Engineer: The target is ketohydroxyglutarate aldolase from Actinomycetes: MTSPGERPVGWIVTVDEERTARLDEVVAELQAAGLRVNRVLTSLGMVHGRATEEQLEALRSVDGVVSVDREQEHRISPPDAEVQ

The starting antibody Fv, numbered sequentially along each chain, is: VH: QVQLPESGPRLVKPSETLSLTCSVSGESITSSNYLWTWIRQHPGKGLEWIGNIFYNGKTSYSPSLKTRLTISIDTSKNQFYLRLNSATAADTAVYYCARIQMGFGPSGSFVYYIDVWGQGTTVTVSS VL: DIVMTQSPLSLPVTPGEPASISCRSSQSALNIIGEEDRDWYLQKPGQSPQLLIYLESNRASGVPDRFSGSGSGTYFTLKISRVEAEDVGVYYCMQSVHDRLTFGQGTKVEIK

Predicted complex (target, then binder):
């Protein structure tokens, strides 16, 4: 259970091209580092999931991770109501 | 408002490269919540996915086109591009650029869908 | 790899009547949690496609409640409870698995 100050946020993890062929191994390592995986984009070599800000360095330390990008939450404003 | 106009030559000779630009207006192409995609529609037929690109340059290609296909992005120009080598008459189609919304939506569910389409541009491959 | 089989391919309707379009994927979701998105798109005559339904059952912004979607396993369905003249066009199912998108062949809905 996370406290309010440790709320998970969305991350997109980009994996090195050499590791993309074995992306399942990288996914397992990311999960061990605390990432709750929501989607694996296998050809893009990207893993989308949730983790706290405190877990960011652990995610970055996984072998084969090139970058960890924070999800921008404000681009999806009020739930899909029609623009009048 | 986000708009995705497609541009490029409307007539391409066989064996030449089909080349299109999508100019993204109304927002930055560099969002981590978007993939940028090309889709085509042959005359009188359905939609065919061509490929995606993320703003960091990573791509995913349709297997049927992969050997001839390059998608690229220029974040400084807010544009992404389609190149399809060795064009044939079978490549005649309406080409759309589009945006995939991905990530956590307002309800907390993970989403992955095409939310914005360009108007489409017809490319004819003919002598 | 994935084949989407859409049925029917042609659907003449009388306004006010219900309509149903089905789509079958050759592959069920066998991957990591929540990694499929199953959508419906409508392409009205002379227009670009537009999103109707995402995640099988969620209506996109501005889509009337006469449209509904559902799915089970490899099978998912779009229903229109009472077709209106403005609903004519070609309906495409789409499944995204991993980062690939696969469209069905389309169902042409037209007033008979």

Analyst: All structures and binding outcomes here are computed predictions, not measurements.

Engineer: What does the first trial, heavy-chain Y112N, do?

Analyst: It ranks far worse than the start, which remains the reference. The tyrosine lies against target R39 and L41, whereas asparagine only grazes R39. Three light-chain residues also lose hydrogen bonds to that arginine, although light-chain D37 gains a salt bridge to it. The ring probably helps hold the arginine in place.

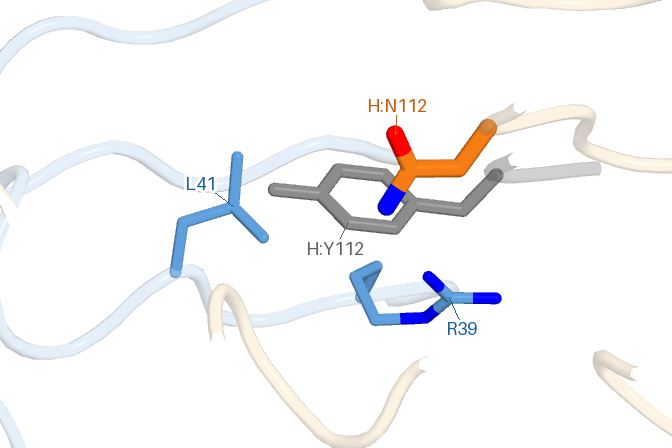
Heavy-chain Y112N beside target R39 and L41, with the old side chain gray, the new one orange and target residues blue. These views use one predicted model apiece and draw its polar contacts as dashes; the description keeps to bonds found in a majority of the models.

Engineer: And heavy-chain E27W?

Analyst: The ranking is about the same, so the edit is dropped. Glutamate's salt bridge with target R75 disappears, and tryptophan finds no lasting partner. That charge pair apparently contributes little.

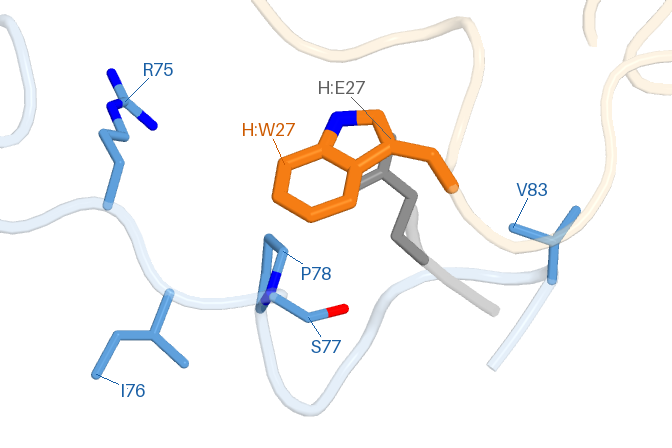
Heavy-chain E27W with target R75, I76 and S77.

Engineer: What about heavy-chain S32N and F54Y together?

Analyst: The pair ranks better and becomes the reference. Serine only skims the target, but the longer asparagine rests against target I12 and Q72 and hydrogen-bonds to the R70 backbone. Tyrosine keeps phenylalanine's contact with target M46. Elsewhere, heavy-chain Q101 gains a hydrogen bond to target H74, while light-chain E35 loses one to target R39. The contacts point toward the asparagine, but neither edit is tested alone.

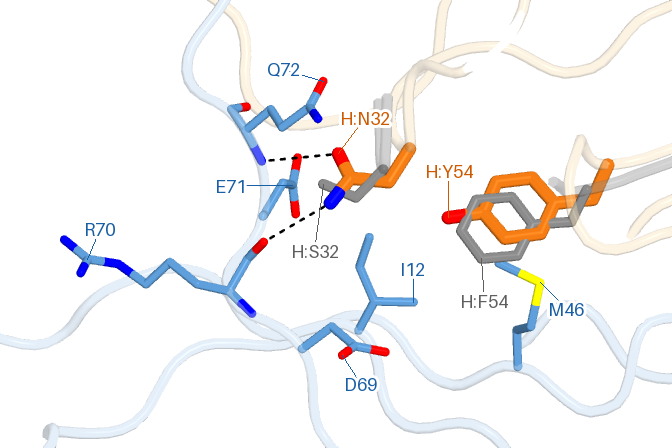
Heavy-chain S32N and F54Y with target I12, M46, R70 and Q72.

Engineer: How does light-chain D99Y fare?

Analyst: It ranks far worse and is discarded. Aspartate fits against target L41, S43 and L44, hydrogen-bonding to the backbone of the latter two. A compact carboxylate suits a loop's backbone amides, and a bulky ring plausibly cannot replace it. The variant has no reliably predicted placement, so its own contacts are unknown.

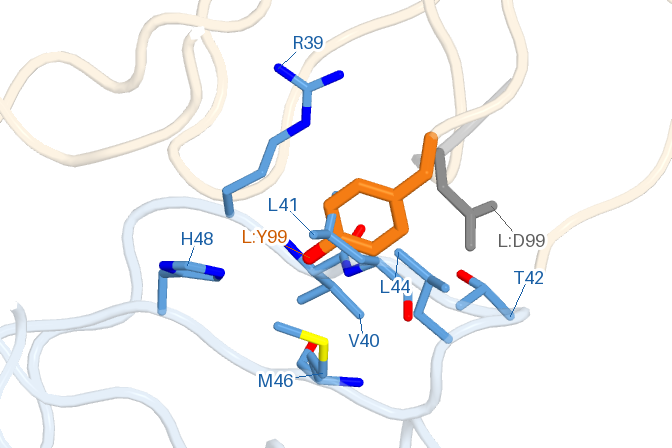
Light-chain D99Y, laid onto the reference pose, near target L41, T42 and L44.

Engineer: The next trial combines heavy-chain G108L and F110L.

Analyst: That ranks worse, and the reference stays. Leucine at 108 leans on target R50 but loses glycine's backbone hydrogen bond to it. Leucine at 110 keeps target R39 and H48 but gives up the ring's contact with N38. Either the loss of glycine's flexibility or the loss of a flat aromatic face could be responsible.

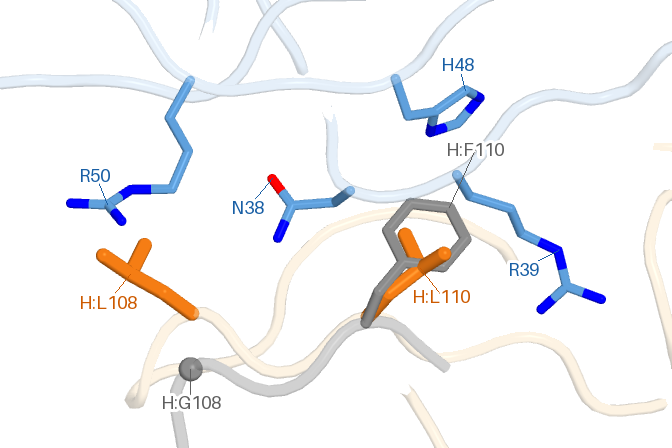
Heavy-chain G108L and F110L with target N38, R39, H48 and R50.

Engineer: What happens with light-chain I33V?

Analyst: It ranks about level and is not kept. Isoleucine sits against target V37 and N38, while the shorter valine merely brushes V37 and V40. Close packing here seems dispensable.

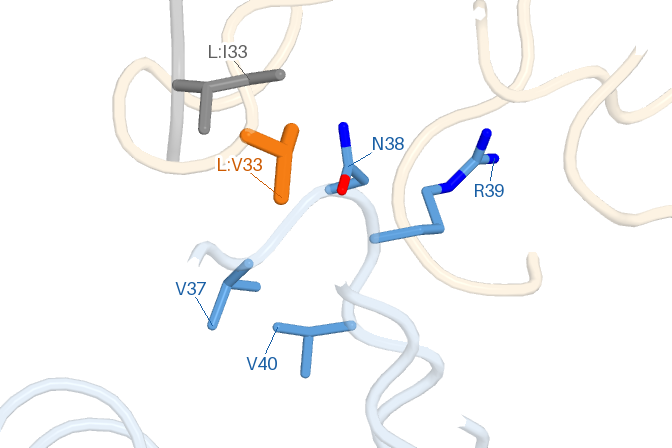
Light-chain I33V near target V37, N38 and V40.

Engineer: And heavy-chain F104Y with light-chain V97L?

Analyst: There is no clear change in rank, so the reference holds. Phenylalanine, in heavy-chain CDR3, covers target G10, N38, G49, R50 and E71. Tyrosine keeps the packing with N38 and R50 and adds a hydrogen bond to N38, perhaps an even trade. Light-chain position 97 hardly reaches target R39 with either side chain.

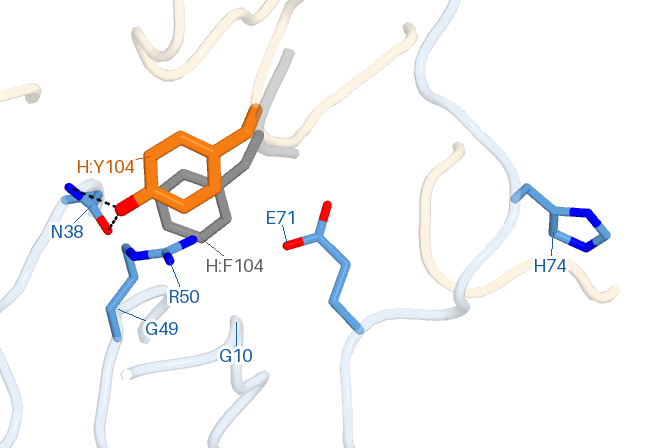
Heavy-chain F104Y among target G10, N38, G49, R50 and E71.

Engineer: What does heavy-chain L35V do?

Analyst: It ranks about the same and is set aside. Both side chains meet target L44, so a smaller hydrophobic residue appears sufficient. Heavy-chain Q101 loses its hydrogen bond to target H74 without evident cost.

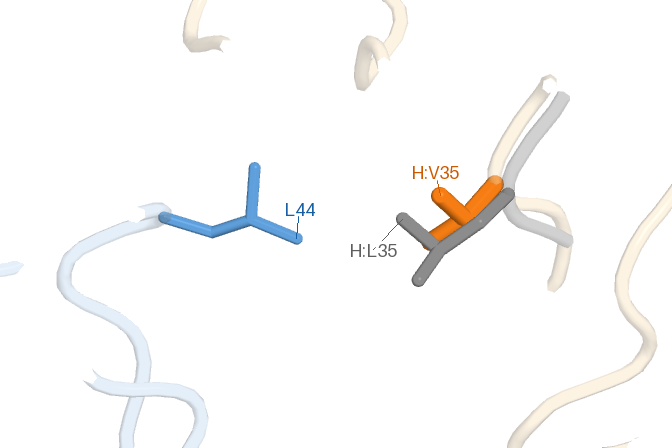
Heavy-chain L35V beside target L44.

Engineer: How about heavy-chain Y113L with light-chain I33T?

Analyst: The rank is again essentially unchanged, and neither edit carries forward. Leucine loses tyrosine's contact with target I76, and threonine retains only a faint touch on target N38. As with valine earlier, the packing of light-chain I33 looks optional.

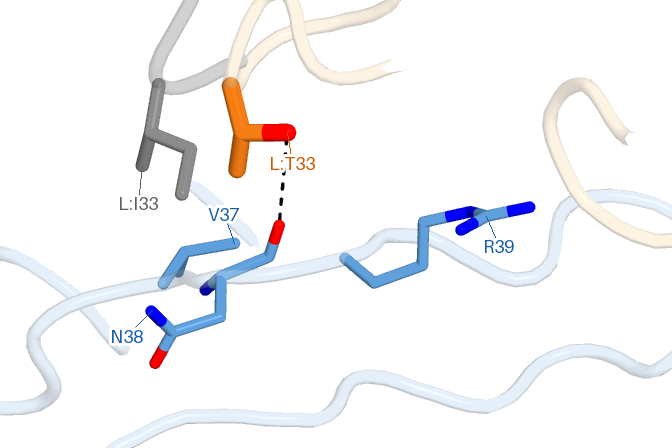
Light-chain I33T near target V37, N38 and R39.

Engineer: And the neighboring edit, light-chain I32L?

Analyst: It roughly ties with the reference, which stays. Isoleucine only grazes target V27 and leucine has no consistent contact, so there is probably little to gain or lose by this swap.

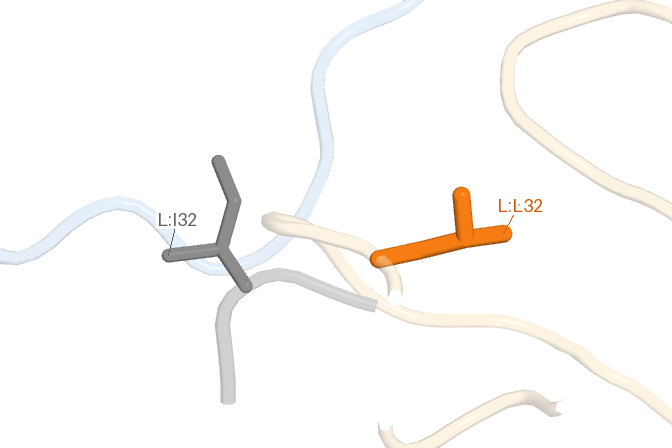
Light-chain I32L, with the old binder laid onto the new pose and no target residue close enough to draw.

Engineer: What comes of light-chain S61V?

Analyst: The ranking barely moves, and the edit is dropped. In the reference this serine has no stable partner, and valine only skims target I76 and S77, presumably burying too little surface to matter.

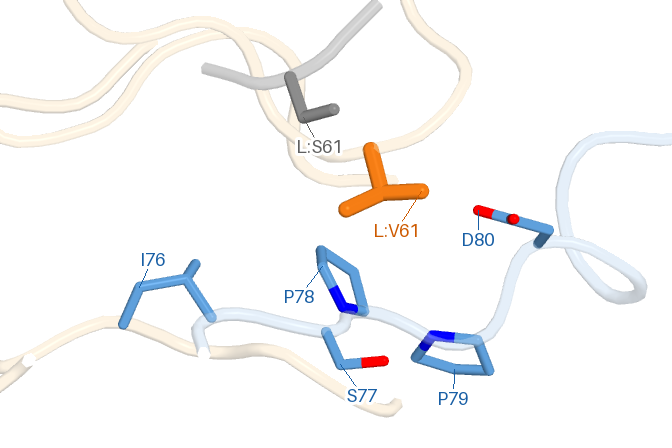
Light-chain S61V with target I76 through D80.

Engineer: Next come heavy-chain S60I and Y112D.

Analyst: Together they rank far worse and are discarded. Isoleucine adds target S43 to serine's contact with L44. Aspartate forms a salt bridge with target R39 but loses the ring's contact with L41, and light-chain H98 lets go of target R39, V40 and T42. The edits are not separated, but the resemblance to heavy-chain Y112N suggests that a complementary charge cannot replace the ring.

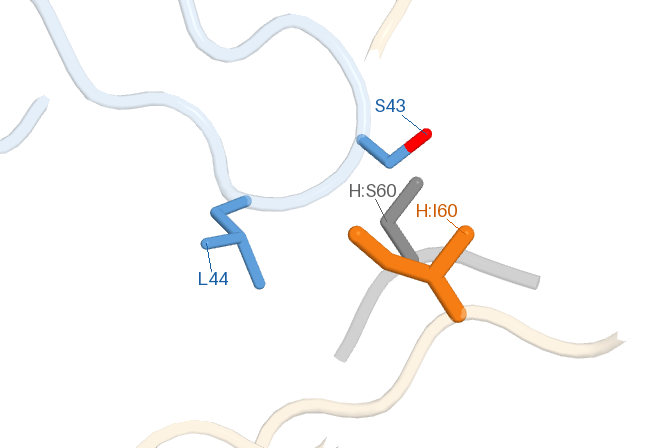
Heavy-chain S60I beside target S43 and L44.

Engineer: What about heavy-chain F110T with light-chain I32V?

Analyst: This trial ranks worse, leaving the reference in place. Threonine still meets target N38 and H48 but loses R39, while valine now settles against target V37 and N38. The pose shifts, and heavy-chain Q101 and M102 lose packing with target H74 and H48, respectively. Both trials that remove the ring at 110 rank worse, which hints that it matters, though each includes another edit.

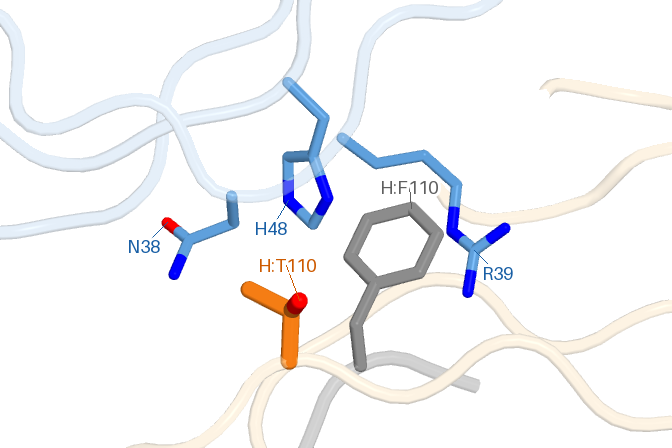
Heavy-chain F110T with target N38, R39 and H48.

Engineer: And heavy-chain K58R?

Analyst: It ranks better, giving a new reference. Lysine at this CDR2 position simply rests on target L44. Arginine keeps that contact, forms a salt bridge with target E17 and hydrogen-bonds to the backbone of V15 and L44. The charge is unchanged, so the gain likely comes from the guanidinium group's reach and its ability to donate hydrogen bonds in several directions.

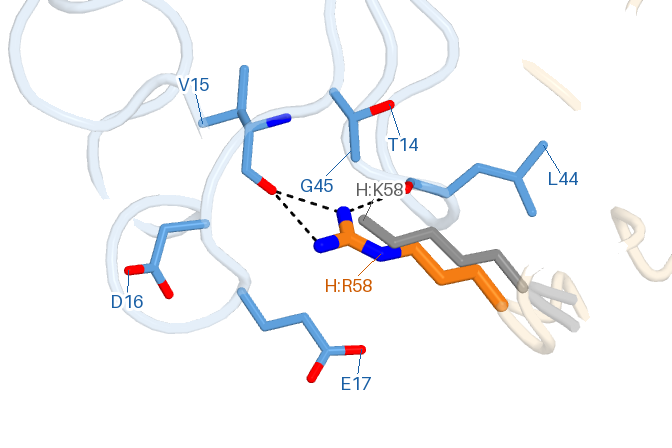
Heavy-chain K58R with target V15, E17, L44 and G45.

Engineer: How does heavy-chain F104W compare?

Analyst: It comes out about level and is not adopted. Tryptophan keeps the packing against target R50 and the backbone hydrogen bond to E71, but loses G10, N38 and G49. The contacts do not explain why that costs so little.

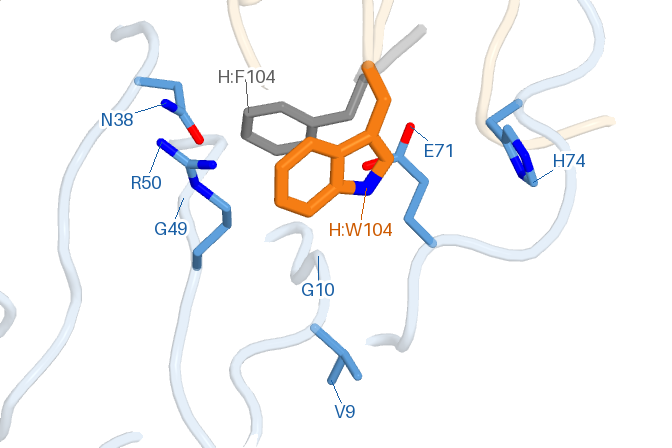
Heavy-chain F104W among target G10, N38, G49, R50 and E71.

Engineer: What happens with heavy-chain Y34M, F110Y and Y112F?

Analyst: The combination ranks better and takes over as the reference. Position 34 has no steady contact before or after. Tyrosine at 110 preserves the packing with target N38, R39 and H48 and adds a hydrogen bond to H48. Phenylalanine at 112 still covers target R39 and L41, so the hydroxyl there seems unnecessary. Light-chain D99 gains a hydrogen bond to the target T42 backbone, while heavy-chain S31 and N33 lose some contacts. The bond to target H48 is a plausible contributor, but no edit is isolated.

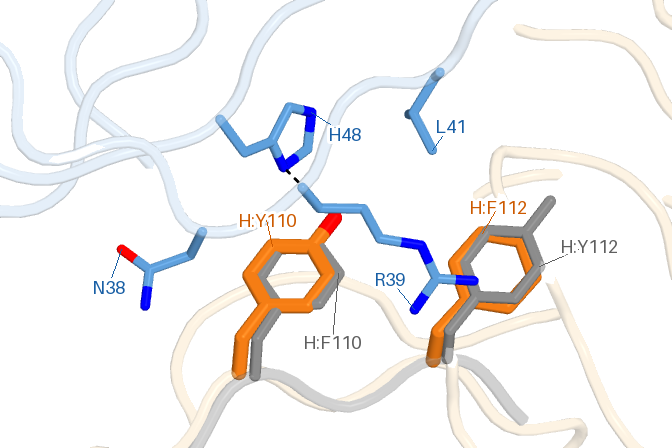
Heavy-chain F110Y and Y112F with target N38, R39, L41 and H48.

Engineer: And heavy-chain F104Y with light-chain D99G?

Analyst: They rank worse, so neither is kept. Tyrosine trades packing with target G10 and G49 for E71 and adds hydrogen bonds to N38 and H74. Glycine loses aspartate's hydrogen bonds to the backbone of target T42, S43 and L44. Heavy-chain G108 and F112 also lose contacts with target R50 and R39, respectively. Because the earlier trial containing F104Y ranks level, the missing aspartate is the likelier cause.

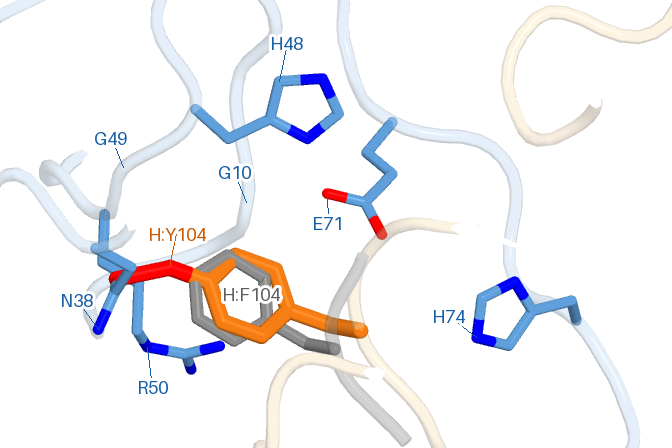
Heavy-chain F104Y with target N38, R50, E71 and H74.

Engineer: Which design is best overall?

Analyst: The one carrying heavy-chain S32N, Y34M, F54Y, K58R, F110Y and Y112F, with the light chain unchanged. It ranks far better than the start, and its interface is confidently predicted. Its sequence is: VH: QVQLPESGPRLVKPSETLSLTCSVSGESITSNNMLWTWIRQHPGKGLEWIGNIYYNGRTSYSPSLKTRLTISIDTSKNQFYLRLNSATAADTAVYYCARIQMGFGPSGSYVFYIDVWGQGTTVTVSS VL: DIVMTQSPLSLPVTPGEPASISCRSSQSALNIIGEEDRDWYLQKPGQSPQLLIYLESNRASGVPDRFSGSGSGTYFTLKISRVEAEDVGVYYCMQSVHDRLTFGQGTKVEIK

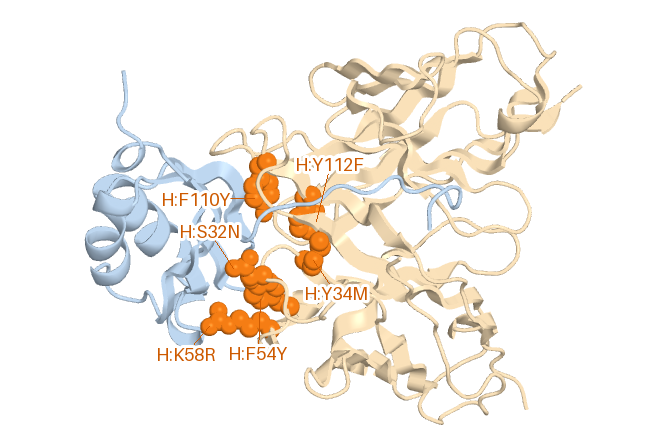
The final complex, with the target pale blue, the binder pale orange and side chains that differ from the start as orange spheres.

Engineer: What does this target want from a binder?

Analyst: The predictions favor aromatic rings over the target strands bearing N38, R39, L41 and H48. That means phenylalanine or tyrosine at heavy-chain 110 and 112, with tyrosine at 110 offering an extra hydrogen bond. They also favor polar side chains that reach exposed target backbone: aspartate at light-chain 99 for the T42 to L44 loop, arginine at heavy-chain 58 for V15 and L44 as well as the charge of E17, and probably asparagine at heavy-chain 32 for R70 and Q72.

Heavy-chain 104 appears to accept phenylalanine, tyrosine or tryptophan, and the edits tried at heavy-chain 27 and 35 and light-chain 33 and 61 make little difference. The predictions argue against small polar residues at heavy-chain 112, even one that forms a salt bridge, and against tyrosine or, less certainly, glycine at light-chain 99. From paired edits only, they also caution against giving up the ring at heavy-chain 110 or the glycine at heavy-chain 108.